# Reading a nanobody interface against a bacteriocin immunity protein

A histidine on one of the target's helices sits amid the patch where the starting nanobody (VHH) is modelled to land. The target is a bacteriocin immunity protein from Lactiplantibacillus pentosus, possibly a single domain of it. All the structures and binding effects below are computer predictions, with none measured at the bench.

Target sequence: MDADAETLEQLIETAYQELVDNQQSISYKNGLKRMIHELRNGKGTQFVMIDLYHNFRENDMVPVMLPTNNQKLYQYTWHMLLLLREKELKNRHLISQLAETPTIFDPYL

Starting nanobody: QVQLVETGGGLVQPGGSLRLSCTASGFSSSNYLATWYRQAPGKQRELVAVIIDIGDSTNYTDSVRGRFTISRDNTKNMVYLQMNSLKPEDTAVYYCNVFGANSWGQGTQVTVSS

Computed backbone of the complex, before any changes:
């Protein structure tokens, strides 16, 4: 497992363990567990990060209102996808999957 | 409100070095993902470097990798960008950003010219 996958797995695990039932969407929490499983089964980290970002958005998470480790997970995912987007602009098959990921505009608001 | 103040820019010759500093205030210390961006005239703002305080993870855009180093000092609420081997294409206004900021600072101008 590469260094990015190890870091991402650790961030997801600590974010998952931090969640309290009835304070965050159960769909959001189940999504985190699913993404830990995806990483352990060898899904590429760039695709898991796209899934994570959609898990935040589709469950209407407000990043600054999340618990501490979930805020860190969001920040890591956001910035890593932004850096990936800058690297992968010439890679056509990823462009549509990246369409809804962050740009240089500030999504923390 | 998070407030951002960038300093340390200036005029420097190619091959030179500068150290940029960012003071961030008014935020919770629990979630520090910090970034540096830059914007050259007529261009979109682009990511330069990112640091997260878990596992000392840093990443850089390809054009600066090996030349720039992002770091932070959480006891002083400071984020730094050490810029070495500067090139004319590094000329830009440099901005930092941190989690919770809802506006940009004024930035600090870096000009690399003979």
């Amino acid at each position: 497992m590469d260094a990015d996958a190890e870091t991402l797995e650790q961030l997801i695990e600590t974010a998952y363990q931090e969640l309290v039932d009835n304070q965050q969407s159960i769909s959001y929490k189940n999504g985190l567990k699913r993404m830990i499983h995806e990483l352990r089964n060898g899904k590429g980290t760039q695709f898991v990060m796209i899934d994570l970002y959609h898990n935040f958005r589709e469950n209407d998470m407000v990043p600054v209102m999340l618990p501490t480790n979930n805020q860190k997970l969001y920040q890591y995912t956001w910035h890593m996808l932004l850096l990936l987007r800058e690297k992968e602009l010439k890679n056509r098959h990823l462009i549509s999957q990246l369409a809804e990921t962050p740009t240089i505009f500030d999504p923390y608001l | 409100q998070v407030q951002l103040v960038e300093t340390g820019g200036g005029l420097v010759q190619p091959g030179g070095s500068l150290r940029l500093s960012c003071t961030a205030s008014g935020f919770s210390s629990s979630n520090y993902l910090a970034t540096w961006y830059r914007q050259a005239p007529g261009k979109q703002r682009e990511l330069v470097a990112v640091i997260i305080d878990i596992g000392d993870s840093t990443n850089y855009t390809d054009s600066v990798r090996g030349r720039f180093t992002i770091s932070r000092d959480n006891t002083k609420n400071m984020v730094y960008l050490q810029m070495n081997s500067l090139k004319p294409e590094d000329t830009a206004v440099y901005y930092c950003n941190v989690f919770g900021a809802n506006s940009w600072g004024q930035g600090t101008q870096v000009t690399v010219s003979s």

Residues are numbered sequentially along each chain, without an antibody numbering scheme. Every swap is in the binder, and each mutant is compared with the parent sequence, meaning the best design so far.

At the outset, the histidine, target H79, lies against binder L33 and T35 of CDR1 and V50 of CDR2. Binder F99 in CDR3 meets target P63, V64, Q71 and Q75, while framework L47 covers target L82 and L83.

## 1. What does I to D at position 52 do?

This swap is expected to reduce affinity. Binder I52, in CDR2, rests against target Y76, whereas the mutant has no reliable pose. Aspartate probably pays a price for shedding water beside an aromatic ring that suits a hydrocarbon neighbor. I52 stays.

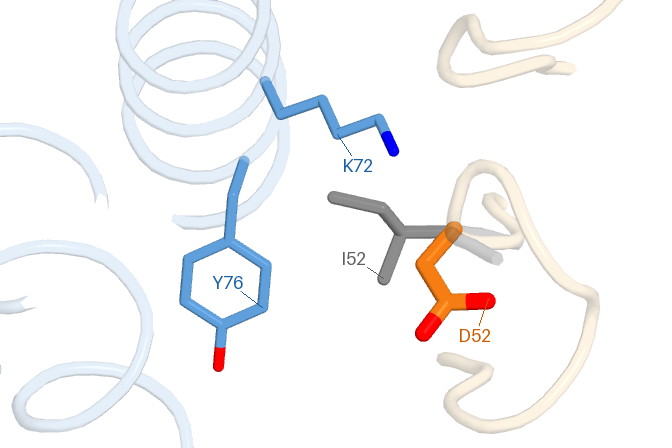
I to D at position 52, overlaid on the parent pose near target K72 and Y76, with the old side chain gray, the new one orange and target residues blue. Only one of the repeated predictions is pictured each time, with dashes for its possible hydrogen bonds; the text follows the consensus of the predictions, so the two can differ.

## 2. How does S to Y at position 57 fare?

The calculation disfavors it. Binder S57, in CDR2, has no lasting contact with the target, and with tyrosine there the complex cannot be placed with confidence. The ring may be too bulky, though no contact shows this. Serine is kept.

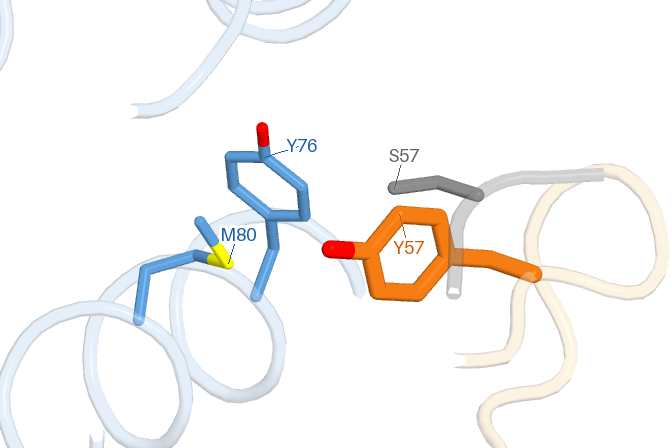
S to Y at position 57, with target Y76 and M80.

## 3. What follows from L to I at position 33 with F to W at position 99?

The pair is expected to reduce affinity. Binder L33 lies against target Q75 and H79, and a backbone hydrogen bond links it to Q75, which binder F99 also touches. The mutant yields no dependable pose. Earlier branching at 33 or a larger ring at 99 could disturb this shared patch, and neither swap is kept.

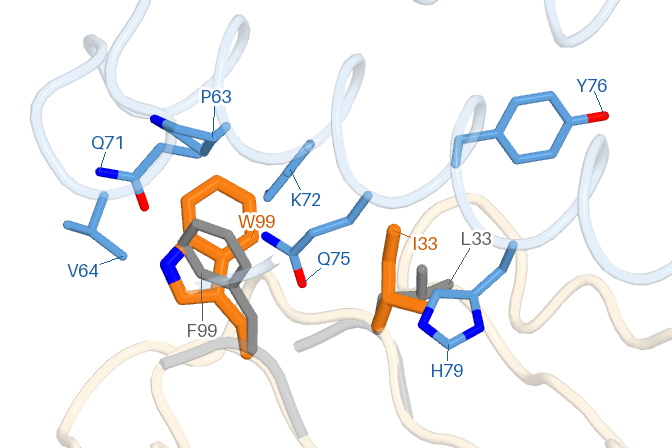
L to I at position 33 and F to W at position 99, overlaid on the parent pose near target Q71, Q75 and H79.

## 4. What about Y to Q at position 32 with G to Y at position 100?

This mutant is disfavored by the calculation. Binder Y32 only grazes target Q75, and G100 makes no regular contact. With both changed, the placement becomes uncertain. Losing a flexible glycine might strain CDR3, but its effect cannot be separated from that of the CDR1 swap. The parent sequence stands.

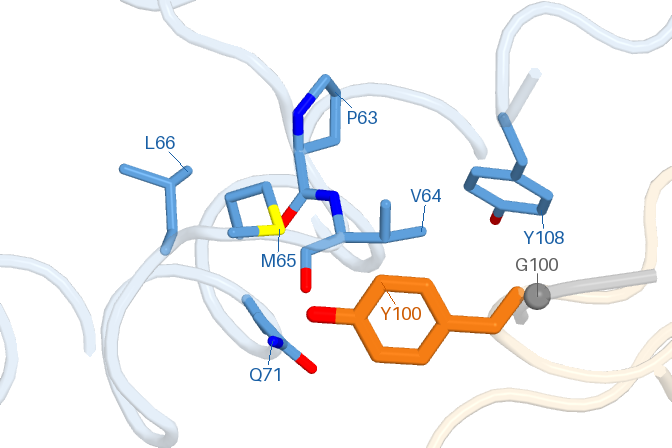
G to Y at position 100, overlaid on the parent pose near target P63, V64 and Q71.

## 5. What does Y to D at position 32 do?

It is expected to enhance affinity greatly. The old tyrosine brushes target Q75 and the new aspartate merely brushes target K72, but the whole nanobody shifts. Binder Y37 and L47 gain contact with target H79, and binder I52 reaches target L11. Binder R45, V50 and N59 lose contact with target I104, H79 and L83, respectively.

The slight touch at position 32 hardly explains so large a gain. Attraction toward the lysine, or removal of a bulky ring, may allow a better seating. This mutant becomes the parent sequence.

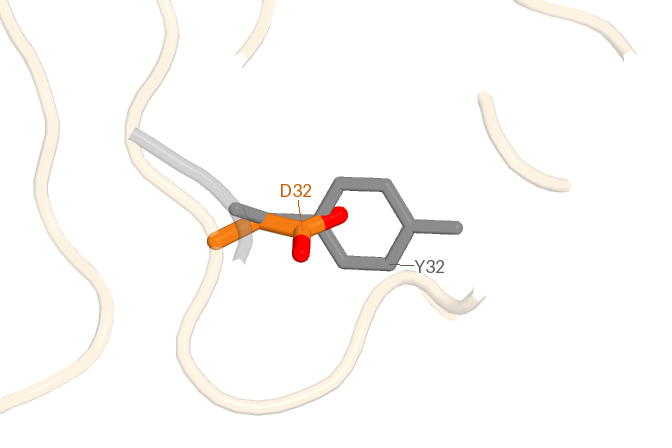
Y to D at position 32, with the old binder overlaid on the new pose and no target residue near enough to draw.

## 6. How do S to E at position 30 and T to S at position 35 fare together?

The calculation strongly disfavors them. Position 30 stays clear of the target with either side chain. Binder T35 presses against target H79, while S35 forms a hydrogen bond to it instead. Binder Y37 loses its contact with that histidine, V50 gains one, and binder T61 adds a hydrogen bond to target E86.

Threonine's methyl group may matter more than the new bonds, although the added charge at 30 could also be responsible. Both swaps are dropped.

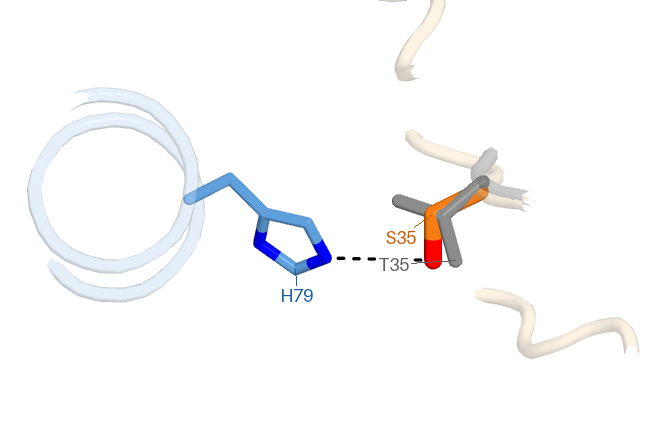
T to S at position 35, with target H79.

## 7. What happens with I to L at position 54?

Affinity is expected to fall. Both side chains at this CDR2 position meet target Q10 and L11. The mutant even adds a salt bridge from binder D53 to target K72 and a contact from binder N59 to target L83, so the contacts do not explain the loss. Perhaps leucine, which branches farther from the backbone, fits the loop less well. Isoleucine remains.

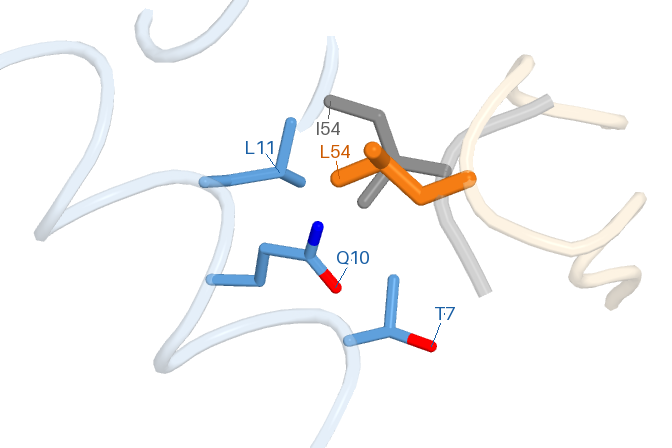
I to L at position 54, with target T7, Q10 and L11.

## 8. What does G to W at position 55 do?

It is expected to reduce affinity sharply. Binder G55 skims target T7 and Q10, and the tryptophan mutant finds no convincing pose. A glycine passing so near a helix may leave no room for a large side chain, or may be needed for the CDR2 turn. Glycine is retained.

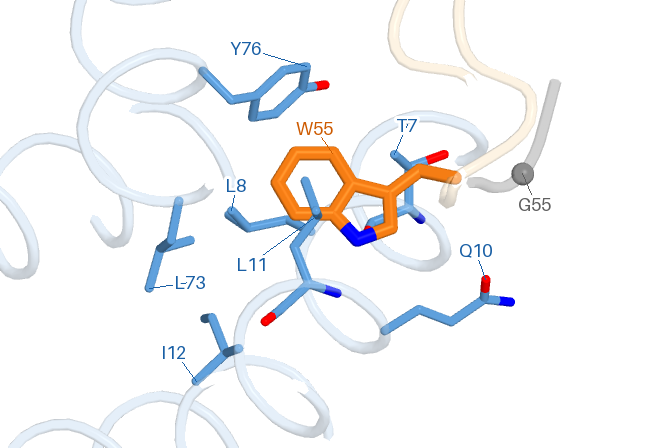
G to W at position 55, overlaid on the parent pose near target T7, Q10, L11 and Y76.

## 9. How does L to F at position 33 fare?

The swap is heavily disfavored by the calculation. Binder L33 now nestles against target Q75 and Y76, but phenylalanine leaves the binding mode unresolved. Both are hydrophobic, which suggests that the size and rigidity of the ring are the difficulty. L33 stays.

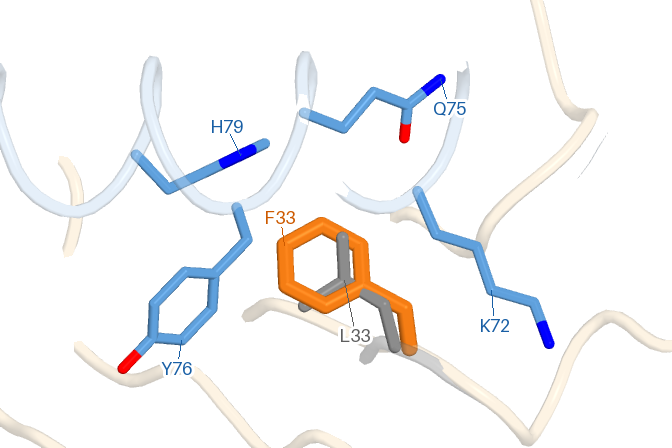
L to F at position 33, with target K72, Q75, Y76 and H79.

## 10. What follows from I to L at position 54 with N to R at position 59?

A large drop in affinity is expected. Binder I54 contacts target Q10 and L11, while binder N59 forms a hydrogen bond to target D4 and leans on M80. The mutant has no trustworthy pose.

Leucine alone gives a milder setback in mutant 7, so arginine probably adds to the harm. Its charge complements target D4, but its length may not suit the space beside M80. Neither swap is adopted.

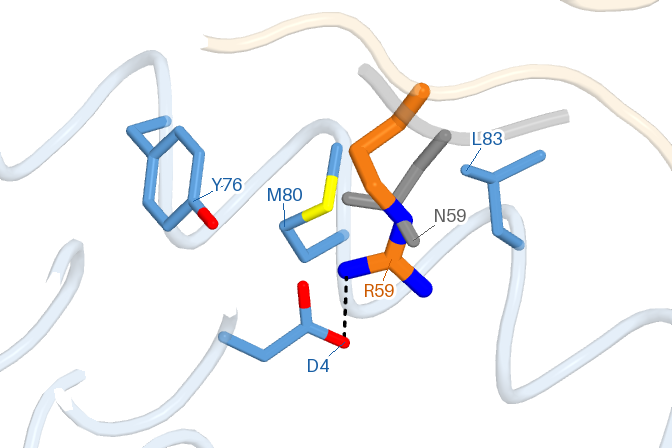
N to R at position 59, with target D4, Y76, M80 and L83.

## 11. What does F to Y at position 99 do?

The calculation disfavors it by a wide margin. In the parent sequence, binder F99 lies against target T68, Q71, K72 and Q75. One added hydroxyl leaves the pose in doubt. These target residues are polar, but the ring may be using their carbon portions, with little room for an extra group that needs a hydrogen bond. Phenylalanine stays.

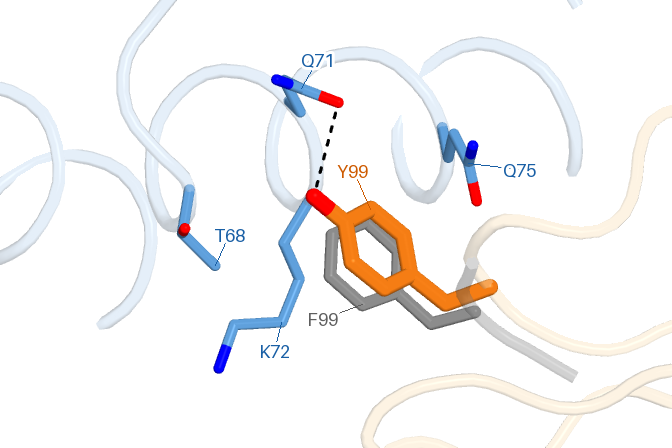
F to Y at position 99, with target T68, Q71, K72 and Q75.

## 12. What about N to W at position 31 with F to N at position 99?

Together they are expected to reduce affinity substantially. Binder N31, in CDR1, has no stable contact to lose, whereas F99 covers the target patch around Q71 and Q75. No clear pose emerges for the mutant. Asparagine would give up much nonpolar surface, but tryptophan may do its own damage. The parent sequence is unchanged.

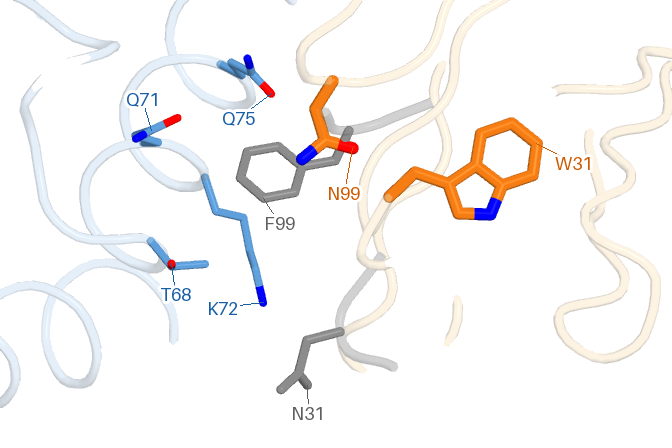
N to W at position 31 and F to N at position 99, with target T68, Q71, K72 and Q75.

## 13. What happens with I to V at position 54?

This swap is expected to enhance affinity. Valine keeps isoleucine's contacts with target Q10 and L11 and adds T7, while binder D53 gains a salt bridge to target K72.

That bridge also appears in the disfavored leucine mutant, so it is unlikely to be the whole explanation. Valine retains isoleucine's branching next to the backbone and is one carbon smaller, which may let CDR2 settle closer. V54 joins D32 in the parent sequence.

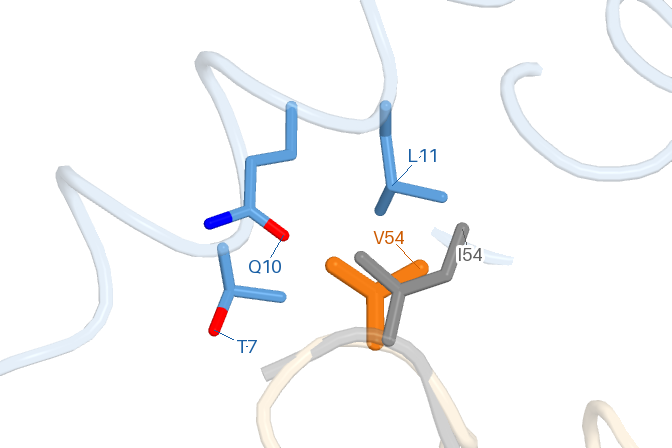
I to V at position 54, with target T7, Q10 and L11.

## 14. How does S to D at position 57 fare?

It is strongly disfavored by the calculation. Binder S57 now touches target T7. Aspartate keeps that contact and adds a hydrogen bond to T7, but it also brings a negative charge close to target D4, and the pose shifts. Repulsion plausibly outweighs the new bond. Serine is kept.

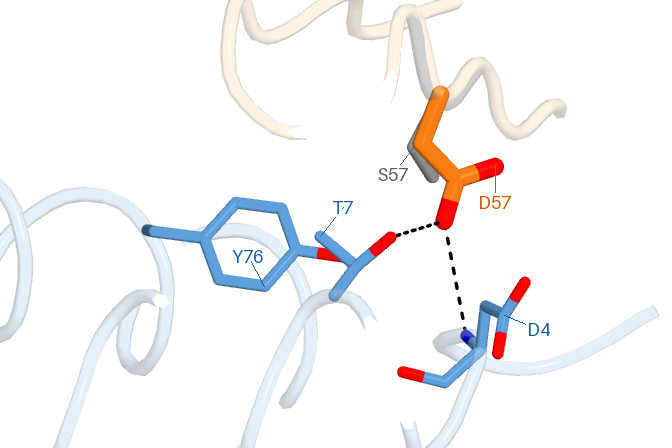
S to D at position 57, with target D4, T7 and Y76.

## 15. What follows from D to Y at position 53 with F to R at position 99?

This combination is expected to reduce affinity severely. Binder D53 forms the salt bridge to target K72, and binder F99 rests against the same lysine and its neighbors. The mutant cannot be positioned reliably. One swap removes the lysine's charge partner and the other puts a positive charge nearby, so either could be costly. Both are discarded.

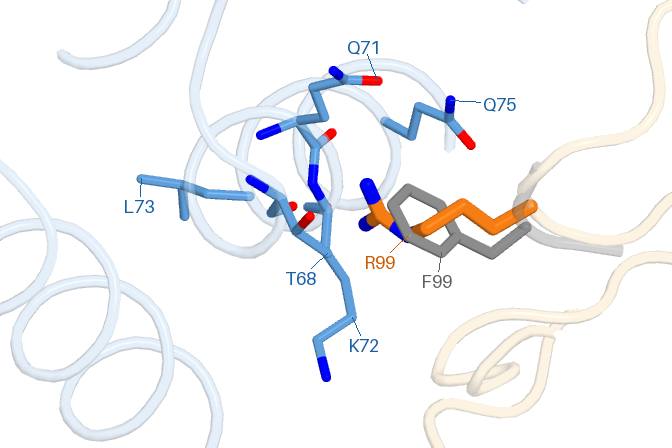
F to R at position 99, overlaid on the parent pose near target T68, Q71, K72 and Q75.

## 16. What about D to S at position 32 with G to L at position 55?

The calculation comes out far against this mutant. Binder D32 lightly touches target K72, and binder G55 grazes target T7. After the swaps, no pose is well supported. Crowding at 55 would agree with mutant 8, but losing the acid at 32 may matter too. D32 and G55 remain.

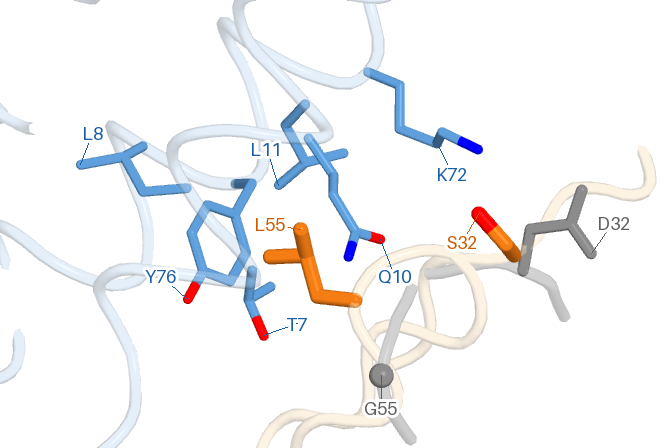
D to S at position 32 and G to L at position 55, overlaid on the parent pose near target T7, L11 and K72.

## 17. How do I to V at position 52 and F to L at position 99 fare together?

The pair is favored by the calculation. Binder V52 keeps isoleucine's contacts with target K72 and Y76 but lets go of L11. Binder L99 keeps phenylalanine's contacts with target Q71, K72 and Q75 but lets go of T68. Binder V50 regains contact with target H79.

Smaller side chains that remain nonpolar may let the surfaces fit more closely, though neither swap can be credited alone. Both are carried forward.

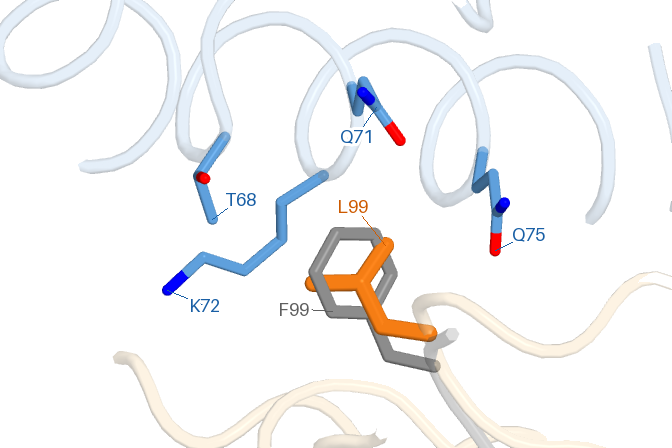
F to L at position 99, with target T68, Q71, K72 and Q75.

## What this target wants from a binder

Mutant 17 is the best design overall, carrying D32, V52, V54 and L99. Its interface is modelled with confidence, and its predicted affinity is far better than that of the start.

Final nanobody: QVQLVETGGGLVQPGGSLRLSCTASGFSSSNDLATWYRQAPGKQRELVAVIVDVGDSTNYTDSVRGRFTISRDNTKNMVYLQMNSLKPEDTAVYYCNVLGANSWGQGTQVTVSS

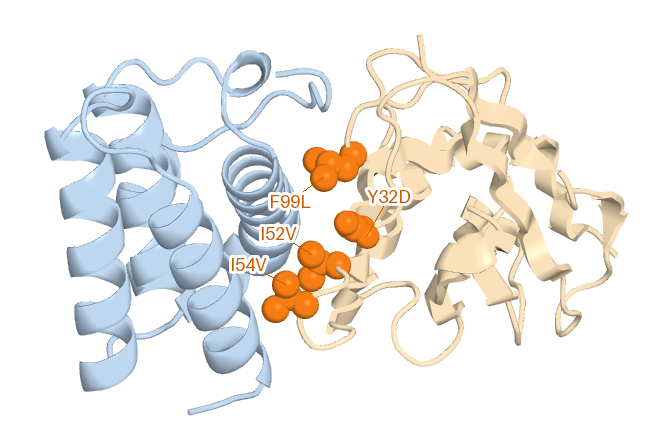
The final complex, with the target pale blue, the binder pale orange and side chains that differ from the start as orange spheres.

The predictions favor compact, mostly nonpolar side chains against the target's helices. Binder L33, V52 and L99 together cover target Q71, K72, Q75 and Y76. Binder V54 fits against target T7, Q10 and L11. Binder T35, Y37, L47 and V50 surround target H79, with Y37 forming a hydrogen bond to it and L47 extending to target L82 and L83.

Polar groups in the favored design have specific places. Binder D53 pairs with target K72, D32 is preferred to the original tyrosine, and T61 forms a hydrogen bond to target E86. Binder S57 and N59 offer small, neutral surfaces to target T7 and M80. Binder E46 lies near target E86, a possible repulsion that remains untested.

The predictions argue against an acid at binder position 52 or 57, leucine at 54, and large rings at 33, 55 or 57. At 99 they disfavor tyrosine, and mutants carrying tryptophan, asparagine or arginine there also lose, though each has a second swap. Across this site, close fit and compatible charge appear to count for more than added bulk or an extra hydrogen bond.